# Changing a minibinder against a Litoribacter ferritin-like protein

The binder covered a helical surface of a ferritin-like domain-containing protein from Litoribacter. That surface was rich in lysine and glutamate, with a phenylalanine among them. The binder, an 83-residue miniprotein, met it with its second and third helices.

Target sequence: MIFPDHPSPKRLQDHDNQVLATLFLTDLKSIYGTEKEMLDILGLFLRKEFSKDFGKTISFYASISNKHVENLETIFLLVDNPIKSIHGHILSAVSQEAKDISEDNDSSPAIIDLKIYKLLSHFNHYKIACYSQLVAVSDKMGLTDVNGLLRENLHSEQKMSEKIQTSESLLTF

Starting binder: MEELPELTMEELEELINDEDLGKMSPEELDFLLEELGRQRMNLSQAKRNGDDSYGDLTDEEKDEKLKLFDKVIDIVMDYEFEK

Every structure here was computed, and every verdict on binding came from a prediction about the interface, not a measurement.

At the start, binder L33, I73 and M77 lay against target F60. Binder helix 2 ran past target K56, N66, K67, E70 and E73, while helix 3 met target K67, K159, E162 and K163. Each step was made on the working design, the best so far, and compared with it.

## Step 1: R40A+S44R

With R40A+S44R, the complex seemed more loosely bound in the prediction. Binder R40 had rested against target K67 and formed a salt bridge with target E70; alanine made no lasting contact. R44 traded serine's hydrogen bonds to target N66 and E70 for packing on N66, K67 and E70 and a salt bridge to E70, which binder K47 also reached. Charge pairing with E70 was apparently not enough, and the starting binder remained the working design.

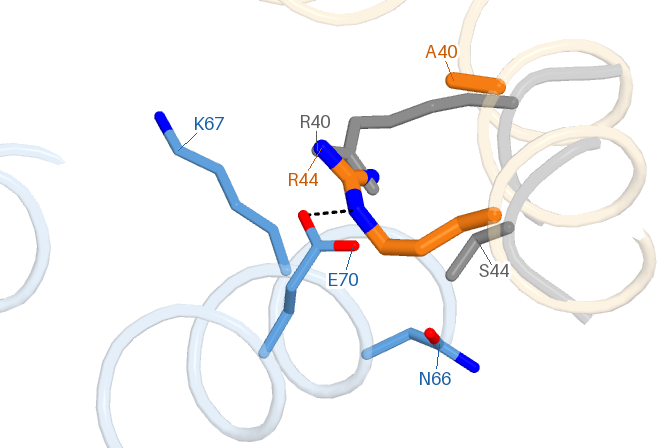
R40A+S44R beside target N66, K67 and E70, with old side chains gray, new ones orange and target residues blue. Dashes in these pictures mark polar contacts in a single prediction; the discussion ignores those that don't recur across predictions.

## Step 2: Q45A+M77Q+F81K

By the model's reckoning, Q45A+M77Q+F81K was a far weaker binder than the working design. No reliable pose emerged, so only the old contacts could be read. Binder Q45 had hydrogen-bonded to target N66, M77 had touched target F60 and K159, and F81 had lain against target K159, E162 and K163. Placing a lysine among lysines while removing hydrophobic surface was plausibly costly. The variant was dropped.

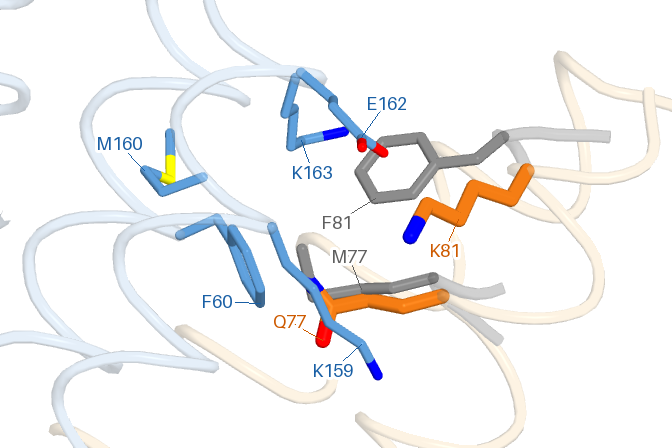
M77Q and F81K with target F60, K159, M160, E162 and K163.

## Step 3: E34Y+S44Q+D70Q

Predicted affinity fell sharply after E34Y+S44Q+D70Q, and the model could not place the binder with confidence. Binder E34 had leaned on target K56, S44 had bonded to target N66 and E70, and D70 had formed a salt bridge with target K67. The changes removed two negative charges near lysines and enlarged all three side chains. Either effect could have mattered, and none of the changes was kept.

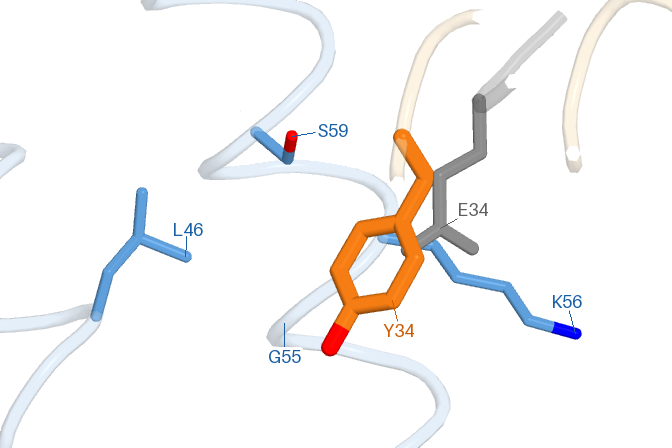
E34Y near target K56 and S59.

## Step 4: E34I+S44M

Introducing E34I+S44M greatly lowered the expected affinity and left no trustworthy pose. Isoleucine put a branched side chain where binder E34 had met target K56. Methionine could not supply the hydroxyl that binder S44 had offered target N66 and E70, a plausible cost in such a polar spot. The pair was set aside.

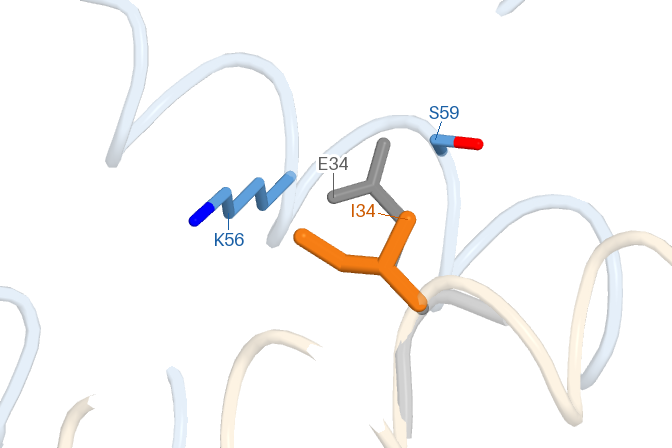
E34I near target K56 and S59, with the variant laid onto the earlier pose.

## Step 5: R40Y+R48Q+E80Q

With R40Y+R48Q+E80Q, the modelled complex seemed less tightly bound. Binder Y40 packed against target S63, N66 and K67, and hydrogen-bonded to N66, E70 and the K67 backbone. However, the binder's salt bridges from R40 to target E70, R48 to target E73 and E80 to target K163 all disappeared. Q48 lost steady contact, and Q80 only grazed K163.

Elsewhere, binder D74 paired with target K67, binder D70 approached the like-charged target E152, and binder M41 left target A62. The new contacts probably could not repay the lost charge pairs, and the working design stood.

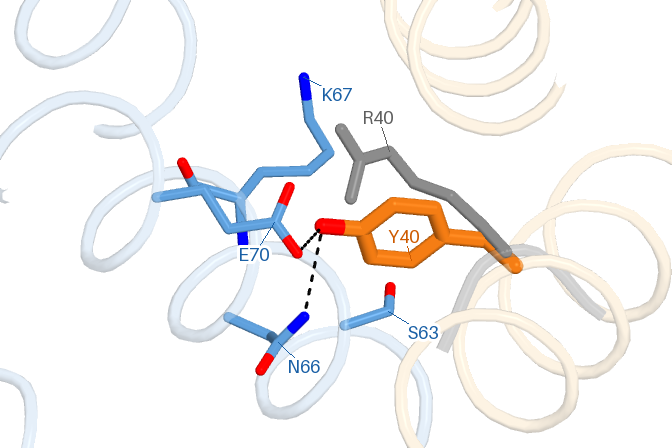
R40Y among target S63, N66, K67 and E70.

## Step 6: R40Y+S44H

The model rated R40Y+S44H a much weaker binder and found no dependable pose. Binder R40 and S44, one helical turn apart, had both engaged target E70. Since Y40 had allowed a pose in step 5, histidine or crowding between the two rings was a reasonable suspect, though neither was tested alone. Both changes were discarded.

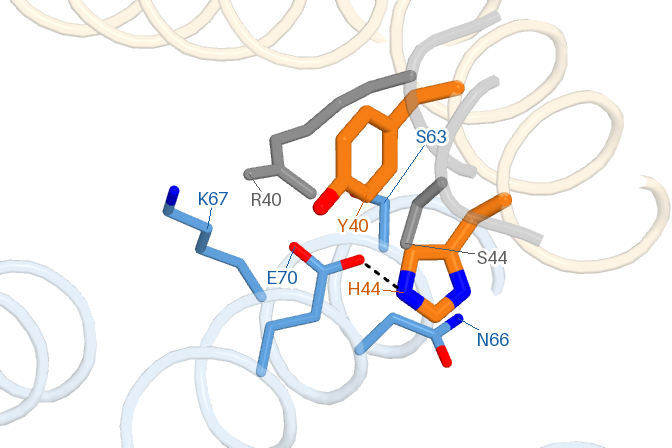
R40Y and S44H beside target S63, N66, K67 and E70.

## Step 7: R40D+F81Q

Relative to the working design, computed affinity dropped steeply with R40D+F81Q, and the binder's placement became uncertain. Aspartate reversed the charge of a binder residue that had paired with target E70, inviting repulsion. Glutamine removed the binder ring that had covered target K159, E162 and K163. Neither was retained.

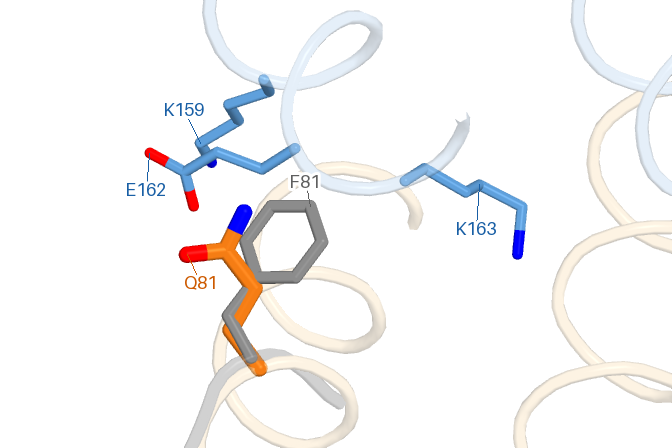
F81Q near target K159, E162 and K163, with the variant laid onto the earlier pose.

## Step 8: E34I+M41R+Q45N

Introducing E34I+M41R+Q45N cut the predicted affinity severely, with no credible pose. Binder M41 had fitted against target A62, S63 and N66, an uncharged patch that might accommodate arginine poorly. Asparagine shortened the binder side chain that had reached N66, and isoleucine again replaced the glutamate beside target K56. The blame could not be divided, and the variant was dropped.

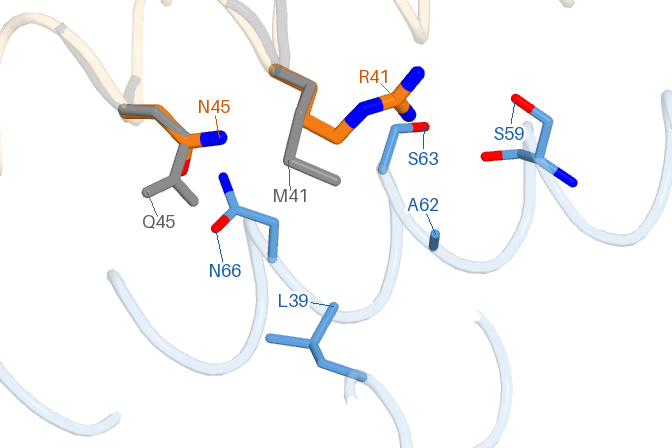
M41R and Q45N near target A62, S63 and N66, with the variant laid onto the earlier pose.

## Step 9: D30N+Q45S+D74E

With D30N+Q45S+D74E, the predicted complex seemed looser. At binder position 30, a salt bridge to target K163 became a hydrogen bond. S45 no longer reached target N66. Binder E74 kept the backbone hydrogen bond to target K159 but lost the salt bridge, despite carrying the same charge as aspartate. These small losses may have added up, and the working design was unchanged.

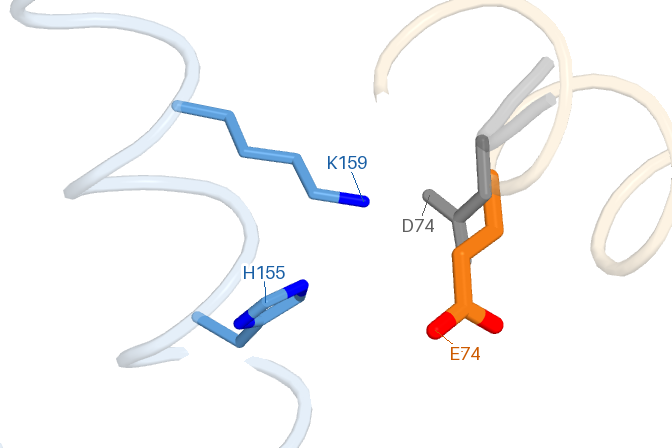
D74E beside target H155 and K159.

## Step 10: R40G+S44A+R48K

By the model's estimate, R40G+S44A+R48K bound far more weakly, and no pose could be trusted. Glycine and alanine removed the binder groups that had engaged target E70, and glycine also tends to destabilize helices. K48 kept its charge but had less reach than the arginine that had paired with target E73. These changes were not carried forward.

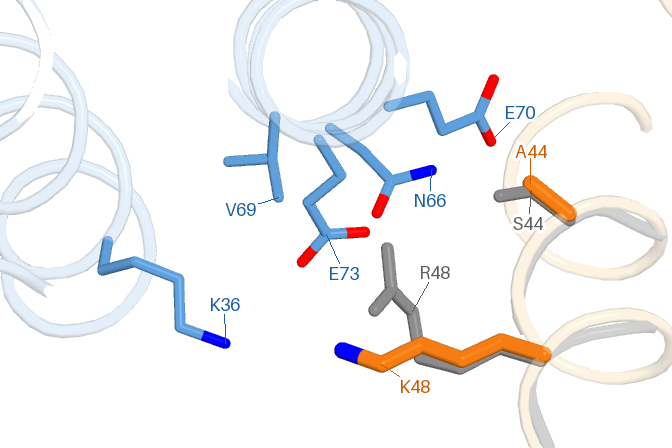
R48K and S44A near target N66, E70 and E73, with the variant laid onto the earlier pose.

## Step 11: R40F+F81Q

Expected affinity decreased greatly following R40F+F81Q, again without a reliable pose. Phenylalanine at binder position 40 could offer target E70 neither arginine's charge nor tyrosine's hydroxyl. As in step 7, the binder also lost its ring beside target K159, E162 and K163, so the two results may have shared a cause. The pair was discarded.

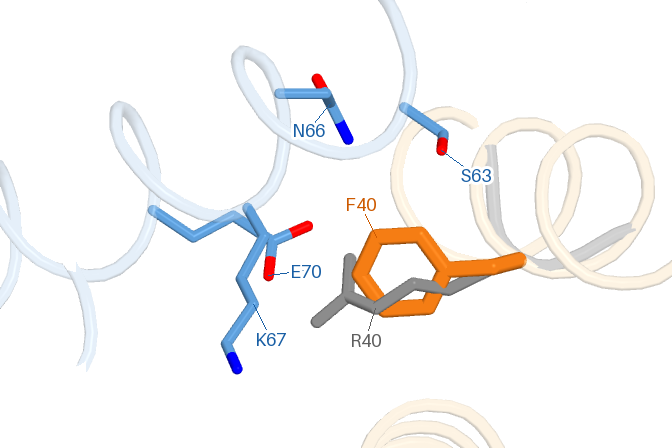
R40F near target S63, N66, K67 and E70, with the variant laid onto the earlier pose.

## Step 12: R40S+Q45A

Introducing R40S+Q45A lowered the computed affinity by a wide margin and left the pose unresolved. Both changes shortened binder side chains, those that had reached target K67 and E70 and target N66 respectively. This suggested that helix 2 relied on its polar reach here. The starting binder was still the working design.

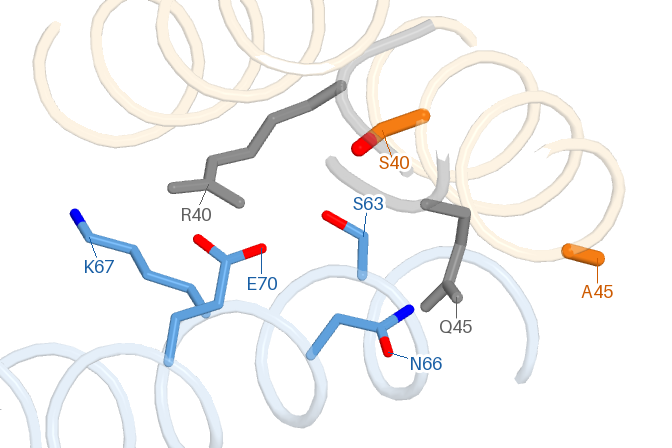
R40S and Q45A beside target S63, N66, K67 and E70.

## Step 13: D30N+E34A+M77F

With D30N+E34A+M77F, the modelled complex seemed more tightly bound. Binder F77 kept methionine's contacts with target F60 and K159 and extended to M160 and K163. An aromatic ring can pack well against another ring and against the hydrocarbon stems of lysines. Binder N30 exchanged its salt bridge for hydrogen bonds to target K163 and the backbone of target D53, while A34 still touched target K56.

Binder F31 also settled against K56 and binder E80 against K163, although binder R40 stopped packing on target K67. The broader packing of F77 was an attractive explanation, but no change was isolated, and D30N had also appeared in step 9. This variant became the working design.

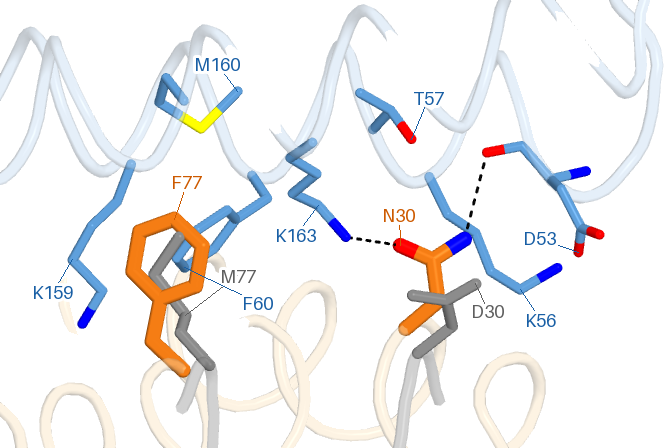
M77F and D30N with target D53, K56, F60, K159, M160 and K163.

## Step 14: D70E+D74H+D78S

The model judged D70E+D74H+D78S a far weaker binder than the new working design. The binder adopted a different pose. Its residue 70 left target K67 to pair with target K36, and its residue 74, which had only brushed target K159, now met target N66 and E70. Binder S78 lost the salt bridge to K159. The aspartates may have helped hold helix 3 in position, and they were retained.

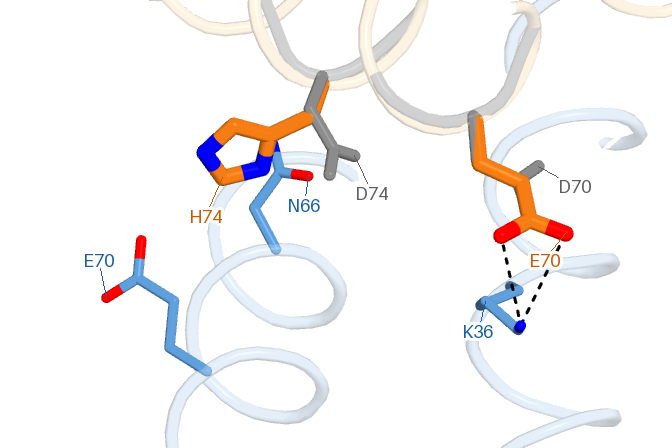
D70E and D74H with target K36, N66 and E70, with the old binder laid onto the new pose.

## Step 15: L15M+E19P

Predicted affinity increased following L15M+E19P. Binder position 15 sat in helix 1 and position 19 in a loop, and neither made steady contact with the target before or after. A like-charge approach between binder R48 and target K36 disappeared. Proline may have stiffened the loop, but the contacts did not clearly explain the gain. Both changes joined the working design.

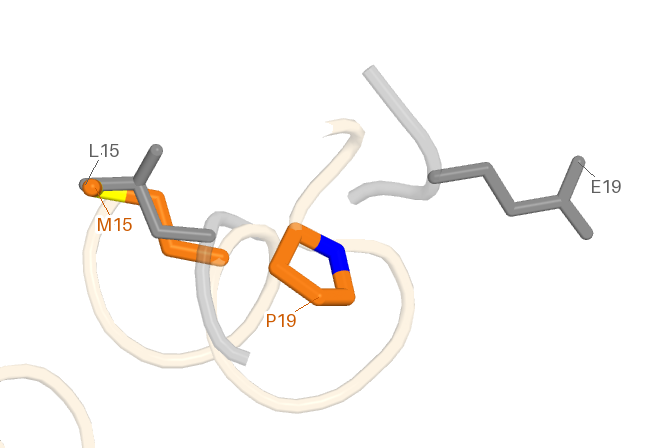
L15M and E19P, with no target residue close enough to be drawn.

## Step 16: R48H+D78Q

Introducing R48H+D78Q sharply reduced the expected affinity. Binder H48 lost the salt bridge to target E73, and Q78 replaced the salt bridge to target K159 with a hydrogen bond. Binder F81 also came away from K159. Weakening charge pairs at opposite ends of the interface was the likely cost, and neither change was kept.

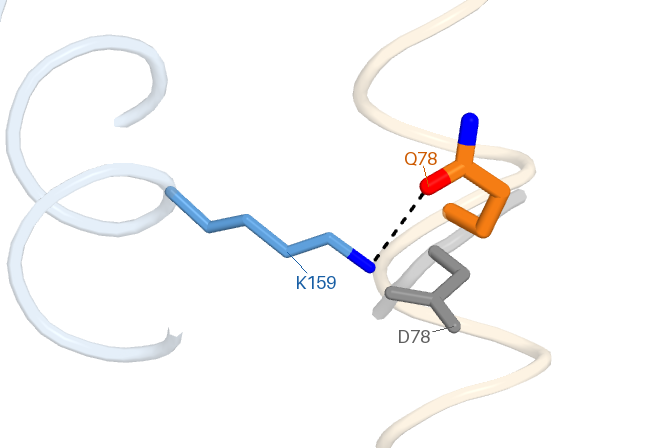
D78Q beside target K159.

## The final design

The best design came from step 15 and carried L15M+E19P+D30N+E34A+M77F. It was predicted to bind far better than the start, with a confidently modelled interface.

Final binder: MEELPELTMEELEEMINDPDLGKMSPEELNFLLAELGRQRMNLSQAKRNGDDSYGDLTDEEKDEKLKLFDKVIDIVFDYEFEK

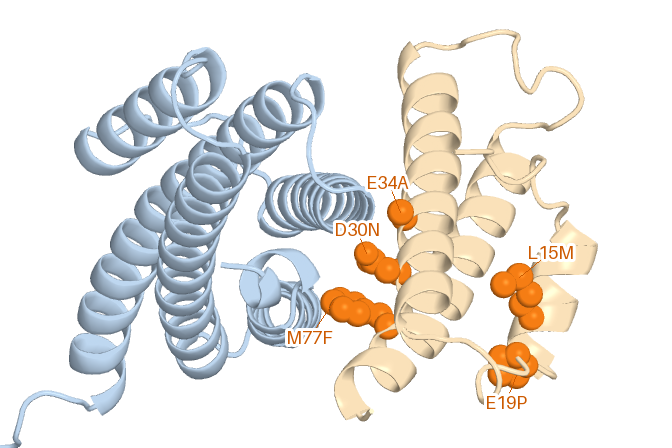
The whole final complex, with the target pale blue, the binder pale orange and side chains that differ from the start as orange spheres.

## What this target wants

The predictions favored a hydrophobic center on target F60, supplied by binder L33, I73 and F77, with F77 also reaching target I64 and M160. Binder F81 covered target K159 and E162, and M41 covered target A62, S63 and N66. Near target K56 and D53, the favored combination was a small A34, a neighboring F31 and a hydrogen-bonding N30.

Around that center, the predictions favored complementary charges: binder R40 and R48 for target E70 and E73, and binder D70, D78 and E80 for target K67, K159 and K163. Binder S44 added a small hydroxyl beside target E70.

They disfavored variants that disturbed R40, S44, R48 or D78, put polar residues at binder positions 41, 77 or 81, or put tyrosine or isoleucine at 34. Variants that replaced Q45 also fared worse, although it made no steady contact in the final model. Because changes always came in groups, these preferences remained inferences about individual positions.